How does a binder get a grip on helices where charged and greasy side chains sit next to each other? Covering hydrocarbon is usually rewarding, but covering a charge strips away its water, and something has to pay for that. This is the problem posed by our site on Fumarase D, from Enterobacterales.

Here is the target: MDYENNEEEAAMLANAIGIAVVRLIANGVTISRDNLSDELERTRRELGNVIGKAVNRDAAQLVRRGK

And here is the starting binder, a nanobody: QVQLQESGGGLVQAGGSLRLSCAASGTVDSDDVMGWYRQAPGKERELVAGIVTEDLTFYADSVKGRFTISRDNAKNTVYLQMNSLKPEDTAVYYCAVSLFVLEILSGSPAYWGQGTQVTVSS

Here is the predicted structure of the unmutated complex.
């Protein structure tokens, strides 16, 4: 099955955001634009691979720009 | 709305060095992703390097250790320092800008430059 970049990219971004929200909830942290984007950036810094870093950086960018 | 102008290409002997520059005009944010691609004759365009900040850079395996990407946000300019050049580095080099790293990694940036020729003779 051929890789469809746009759909898979959107799914990776949604997954990263979902995991970050679950972590905020588990830690008793308010779900807010700032807290979510900070959690995504923390995950980006801790990951060791380029794709994971890209996904979490782009997800944080989406959250900060919340249009 | 963003225009990209590459410079610094040319002819160089193997083992030599070149420094490419790409000046962006228009609205480029300091946290936009900037990158370099190249396309050799008969080959597909490939990502060479990309940068968001100095702590988030990425390189093609074929250039890692030889090429260094950097940016000057005050000038909205991205640079590619190319050392230890090989004939297989011969290509047209294109600057690119995007909002998202994933777009740069997938080869679909928002804006492309016109390209600058790099030729490495043996």
């Amino acid at each position: 099955m051929d890789y469809e970049n746009n759909e898979e990219e959107a799914a990776m971004l949604a997954n990263a955001i979902g995991i970050a929200v679950v972590r905020l909830i588990a830690n008793g942290v308010t779900i807010s634009r700032d807290n979510l984007s900070d959690e995504l950036e923390r995950t980006r810094r801790e990951l060791g691979n380029v794709i994971g870093k890209a996904v979490n950086r782009d997800a944080a960018q989406l959250v900060r720009r919340g249009k | 709305q963003v225009q990209l102008q590459e410079s610094g290409g040319g002819l160089v002997q193997a083992g030599g060095s070149l420094r490419l520059s790409c000046a962006a005009s228009g609205t480029v944010d300091s946290d936009d992703v900037m990158g370099w691609y190249r396309q050799a004759p008969g080959k597909e365009r490939e990502l060479v390097a990309g940068i968001v900040t100095e702590d988030l850079t990425f390189y093609a395996d074929s250039v890692k250790g030889r090429f260094t990407i950097s940016r000057d946000n005050a000038k909205n300019t991205v640079y590619l320092q190319m050392n230890s050049l090989k004939p297989e580095d011969t290509a047209v080099y294109y600057c690119a800008v995007s909002l998202f790293v994933l777009e740069i990694l997938s080869g679909s940036p928002a804006y492309w430059g016109q390209g600058t020729q790099v030729t490495v003779s043996s």

I number each chain sequentially, with no antibody scheme. Every structure here is computed, and every effect comes from comparing modelled interfaces, with nothing measured. Each mutant is made from, and judged against, the best design so far, which I call the parent.

We begin in the binder's CDR3 with F100N. The phenylalanine lies against the target's D58 and L62. The short version for F100N: much worse predicted binding. The model can no longer place the binder with confidence. Asparagine is small and polar, and presumably cannot cover a leucine as the ring does.

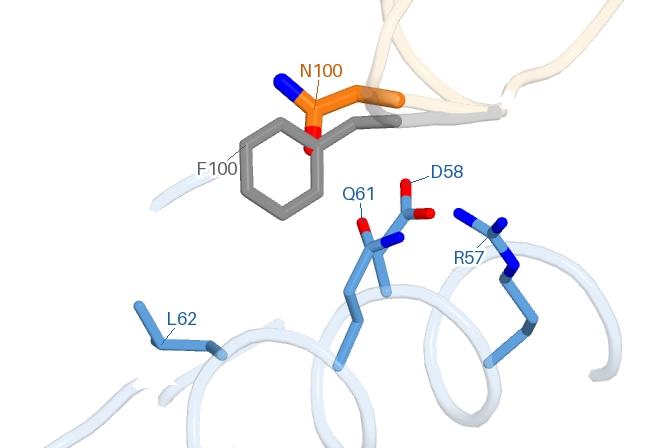
F100N beside the target's R57, D58, Q61 and L62, with the old side chain gray, the new one orange and target residues blue. Dashes in these pictures mark polar contacts in a single prediction; some don't hold up in repeat predictions, and the text doesn't count them.

Now V52L, in CDR2, where the valine only grazes the target's R57. Should the binder carry V52L, its affinity is predicted to rise. The leucine rests against R57, probably because its extra carbon reaches the hydrocarbon stem of the arginine. Elsewhere, the binder's L99 settles against target R65 and its L102 against target D58, while its D29 loses a salt bridge to R65. This mutant becomes the parent.

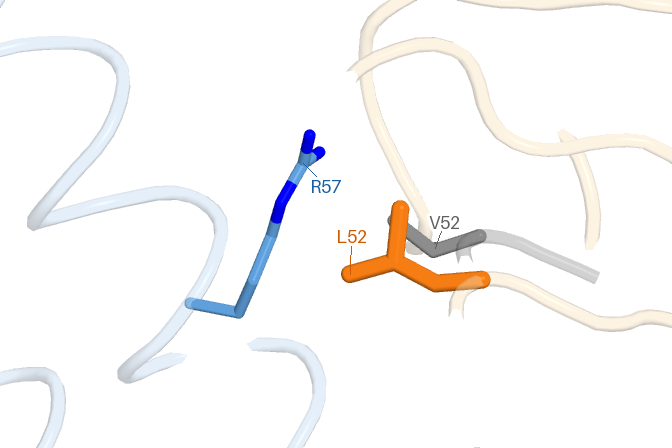
V52L beside the target's R57.

Next, D55L and L56F together in CDR2. The aspartate forms salt bridges with the target's R44 and K53, and the leucine leans on target K53 and R57. The predicted effect of the pair on binding is detrimental. The new leucine finds no lasting partner, and the phenylalanine lies against R44 and K53, leaving R57. Losing the charge pairing is a plausible cause, though we cannot separate the two changes.

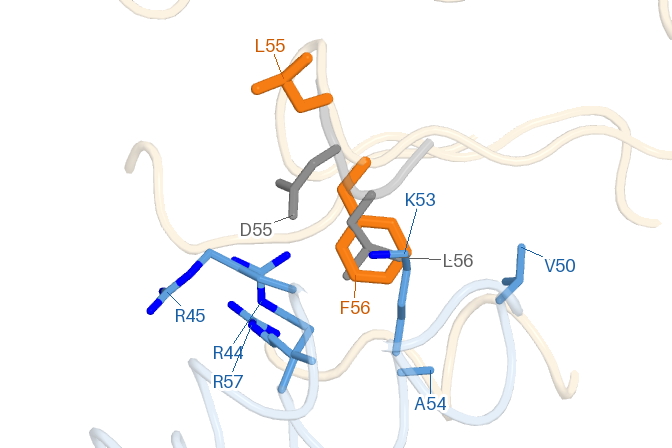
D55L and L56F among the target's R44, R45, K53 and R57.

Back in CDR3, consider V101K. The valine sits against the target's A54, and its backbone hydrogen-bonds to target D58. With V101K, the modelled association seems to deteriorate sharply. No reliable pose emerges. I suspect a long, charged side chain fits poorly in a close spot beside alanine, with the target's positive R57 nearby.

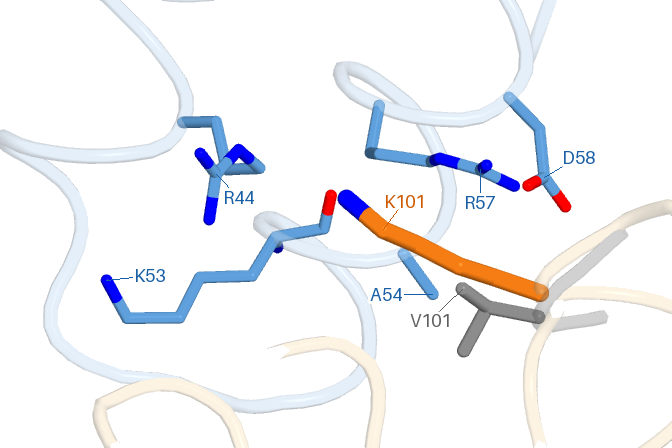
V101K, laid onto the parent's pose, near the target's A54, R57 and D58.

Then T57I, in CDR2, where the threonine just brushes the target's V50. After T57I, the predicted affinity is about the same. Isoleucine makes equally faint contact, so the position seems too peripheral for extra hydrocarbon to matter. We keep the threonine.

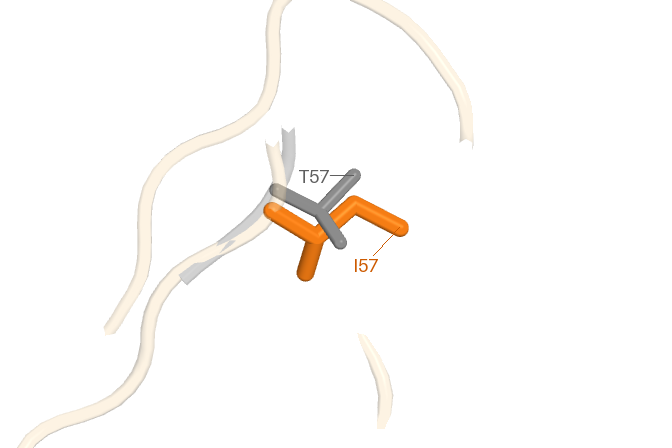
T57I, with no target residue close enough to be drawn.

Its neighbor gets F58W. This phenylalanine rests on the target's V50. The F58W mutant's predicted binding falls far below the parent's. The model gives no trustworthy arrangement of the complex. Both residues are aromatic, so the trouble may be the size and shape of tryptophan's double ring.

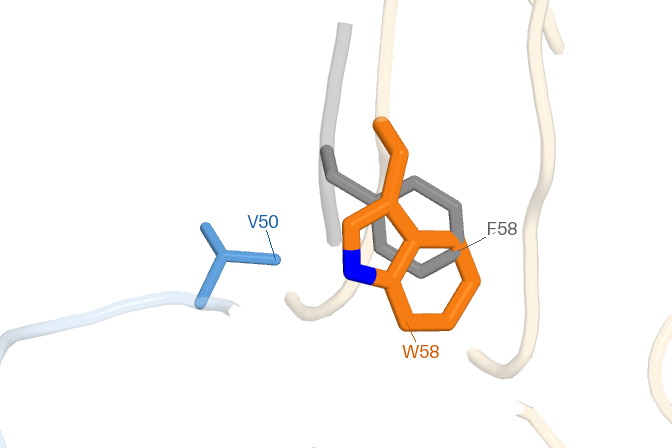
F58W beside the target's V50.

Now L52Q with D55Y. The binder's leucine lies along target R57, and its aspartate pairs with target R44 and K53. The short version for this pair: binding is predicted to be much weaker. The binder's position becomes uncertain. A nonpolar contact turns polar and a negative charge disappears, and either could be responsible.

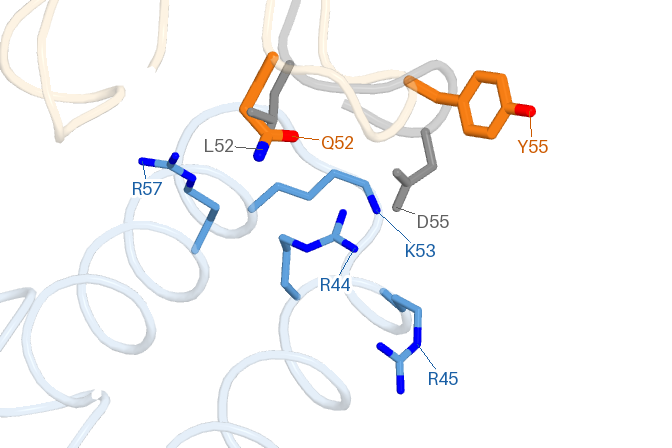
L52Q and D55Y among the target's R44, R45, K53 and R57.

The next mutant combines V33A, in CDR1, with F100W. The valine skims the target's R57, while the phenylalanine in this parent covers target D58, Q61 and L62. Should the binder carry both, its affinity is expected to fall. Alanine has no consistent contact, and tryptophan touches the same residues as the ring it replaces. The extra bulk finds no new partner, but the contacts don't tell us which change does the harm.

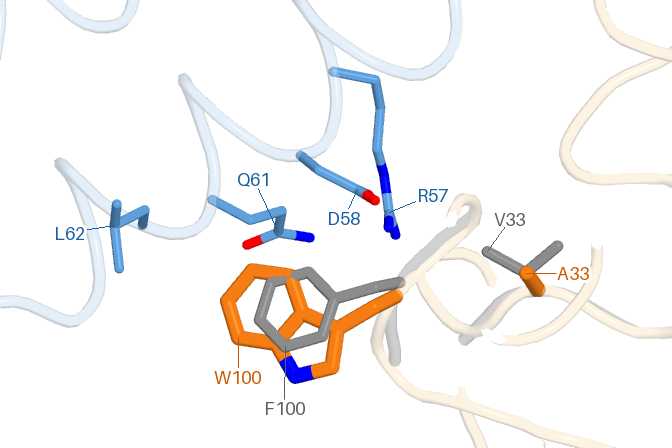
V33A and F100W near the target's R57, D58, Q61 and L62.

Take F100M with S108R, both in CDR3. The phenylalanine again covers the target's D58, Q61 and L62, and the serine has no regular partner. The computed effect on binding is favorable. Methionine keeps contact with D58 and L62, and arginine forms a salt bridge with target E9. That bridge is an attractive explanation, although the flexible methionine may contribute too. Both changes enter the parent.

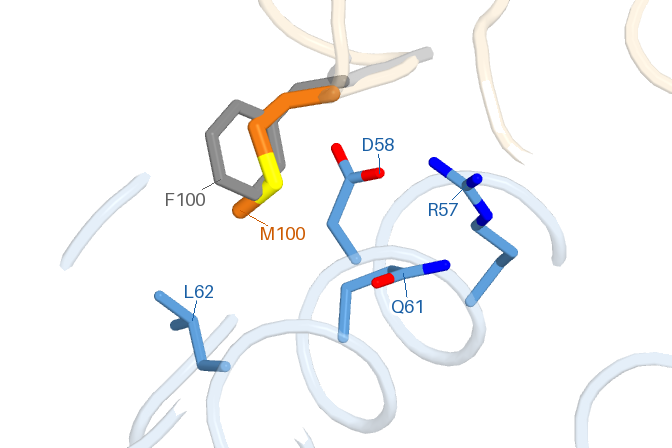
F100M beside the target's R57, D58, Q61 and L62.

Now L56N with L102I. The binder's L56 leans on target K53 and R57. Its L102 nestles among target E9, L13, A54, V55 and D58, with a backbone hydrogen bond to D58. With these changes, the predicted association seems to deteriorate badly. The model cannot settle on a pose. Asparagine gives up nonpolar surface, and isoleucine branches closer to the backbone than leucine, so either might spoil the fit.

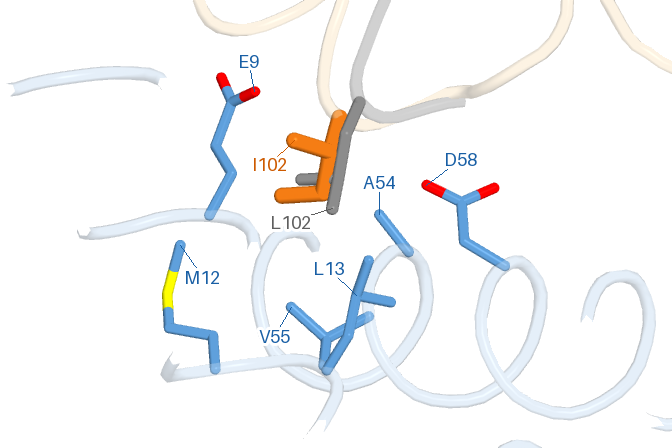
L102I among the target's E9, L13, A54, V55 and D58.

T57I comes up again in the current parent, where the threonine still only brushes target V50. After T57I, the modelled affinity is essentially unchanged. The isoleucine stays at the fringe, apparently with little to bury, and is not carried forward.

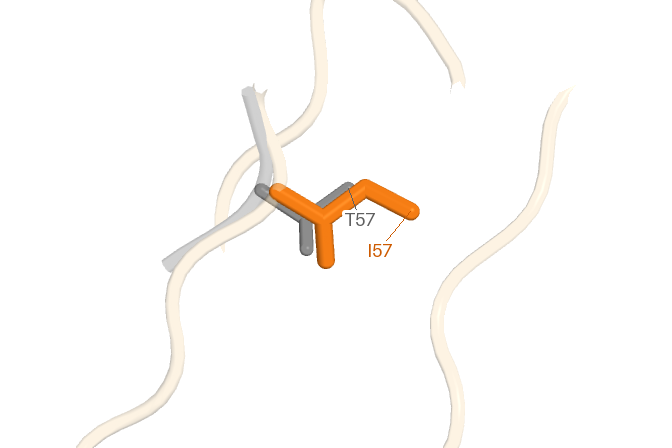
T57I in the current parent, with no target residue near enough to be drawn.

Next, L102K with S106W. The leucine occupies its niche by the target's L13, A54 and V55, and the serine lightly touches target Y3 and E9. This mutant's binding is predicted to underperform the parent's by a wide margin. No dependable complex appears. Burying lysine among nonpolar groups should be costly, even with acids nearby, but the tryptophan could also be crowding the interface.

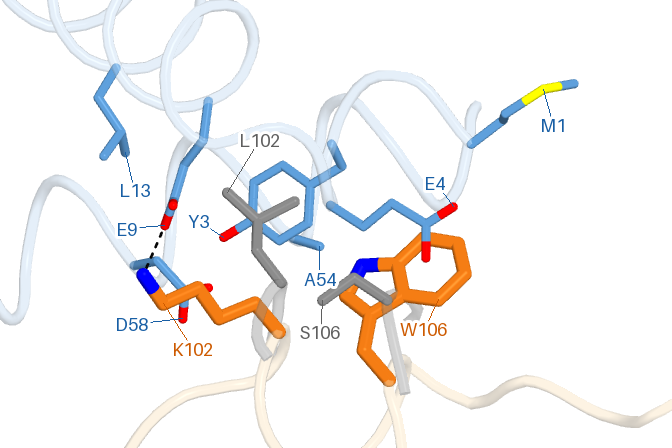
L102K and S106W near the target's Y3, E9, L13, A54 and D58.

We return to CDR2 for L52K, replacing the leucine that lies along the target's R57. The short version for L52K: far worse expected binding. The model loses confidence in the docking. Lysine has a hydrocarbon stem, but its positive tip probably repels the arginine. Valine, leucine, lysine and the earlier paired glutamine all fit a preference for uncharged, nonpolar contact here.

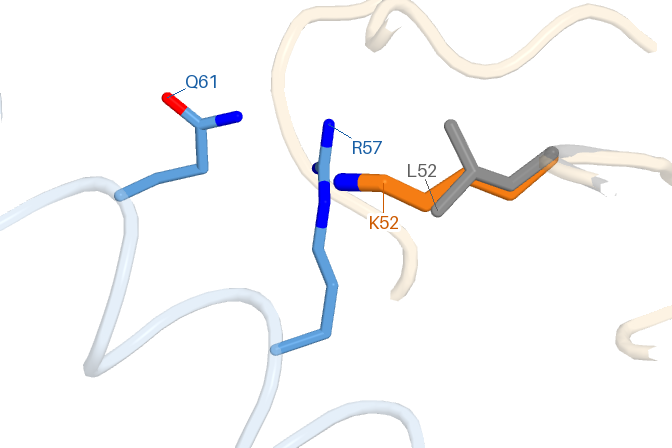
L52K, laid onto the parent's pose, near the target's R57 and Q61.

Then D55Q with R108I. The binder's aspartate bridges to target R44, and its arginine to target E9. Should the binder carry this pair, its predicted affinity drops steeply. There is no convincing pose to inspect. Both changes remove a charge that has a partner, so we cannot divide the blame.

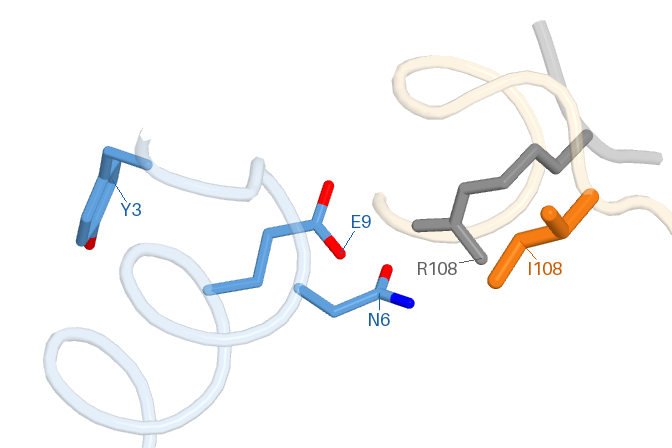
R108I near the target's Y3, N6 and E9.

Now R108G by itself, replacing the arginine that pairs with the target's E9. The predicted effect of R108G on binding is strongly detrimental. The binder has no well-defined placement, which suggests the salt bridge matters. Remember, though, that earlier parents dock with serine here, so glycine may also be loosening the loop.

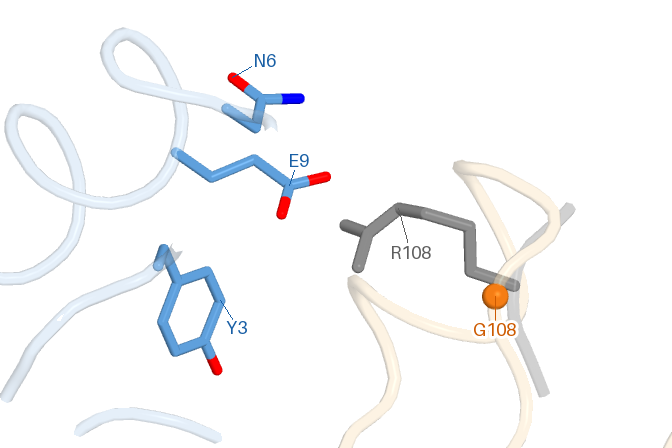
R108G near the target's Y3, N6 and E9.

Consider T53D, in CDR2, where the threonine only just reaches the target's R44. With T53D, the modelled association seems to improve. The aspartate forms a salt bridge with R44, and the binder's D55 gains contact with target R45. A second acid plausibly suits this strongly positive patch. This mutant is our new parent.

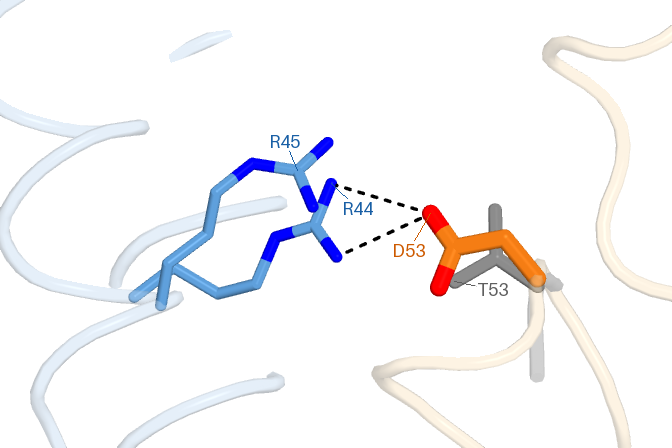
T53D beside the target's R44 and R45.

At the same position comes D53G, replacing the aspartate now paired with target R44. After D53G, the predicted affinity is much lower. Glycine holds no contact, and the binder's D55 loses both its contact with target R45 and its salt bridge to target K53. A hydrogen bond gained between binder S106 and target E9 does not compensate. The aspartate seems to supply charge and to help position its neighbor, and glycine's flexibility may add to the loss.

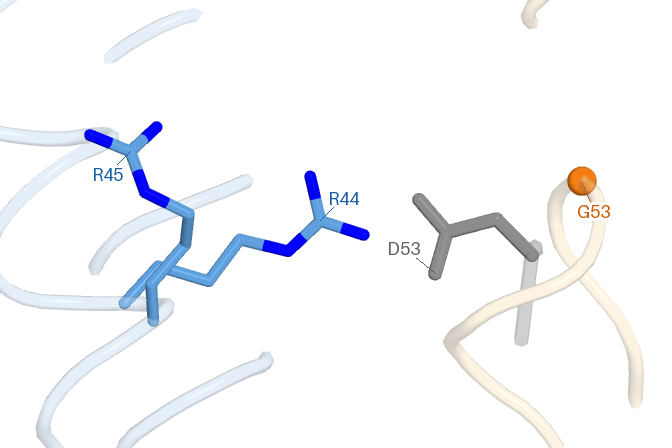
D53G beside the target's R44 and R45.

The best design, then, carries V52L, T53D, F100M and S108R. Its modelled interface is confident, and it is predicted to bind far better than the starting nanobody.

Here is its sequence: QVQLQESGGGLVQAGGSLRLSCAASGTVDSDDVMGWYRQAPGKERELVAGILDEDLTFYADSVKGRFTISRDNAKNTVYLQMNSLKPEDTAVYYCAVSLMVLEILSGRPAYWGQGTQVTVSS

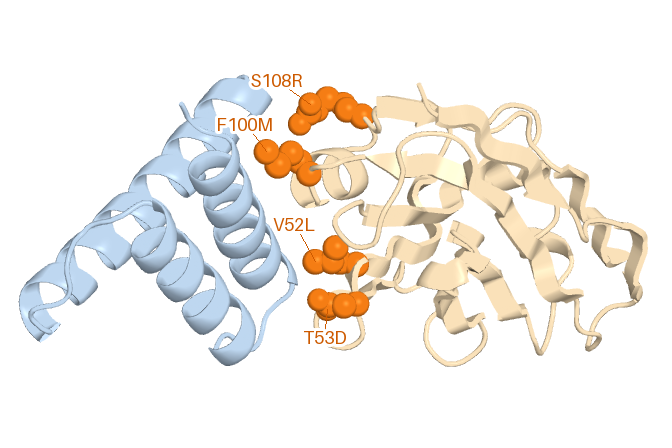
The whole final complex, with the target pale blue, the binder pale orange and the side chains that differ from the start as orange spheres.

So what does this target want? The predictions favor a nonpolar center with matched charges around it. In the center, the binder's V101 and L102 sit over the target's A54, with L102 reaching L13 and V55, and both hydrogen-bond through their backbones to target D58. The backbones of binder D31 and L99 do likewise with target R57. Binder position 100 suits methionine or phenylalanine against target L62. The binder's F58 and L105 cover target V50, and its L52 and L56 lie along target R57.

Around that center, the predictions favor aspartates at binder positions 53 and 55, facing the target's R44 and K53, and arginine at binder position 108, facing target E9. The evidence for the binder's D55, L56 and L102 is less direct, since they change only in double mutants. Binder position 57 takes threonine or isoleucine about equally well.

What the predictions disfavor in the binder is lysine at 52 or 101, asparagine at 100, tryptophan at 58, and glycine in place of the charged residues at 53 and 108. Offer hydrocarbon to the stem of the target's R57, and offer opposite charges to its R44, K53 and E9.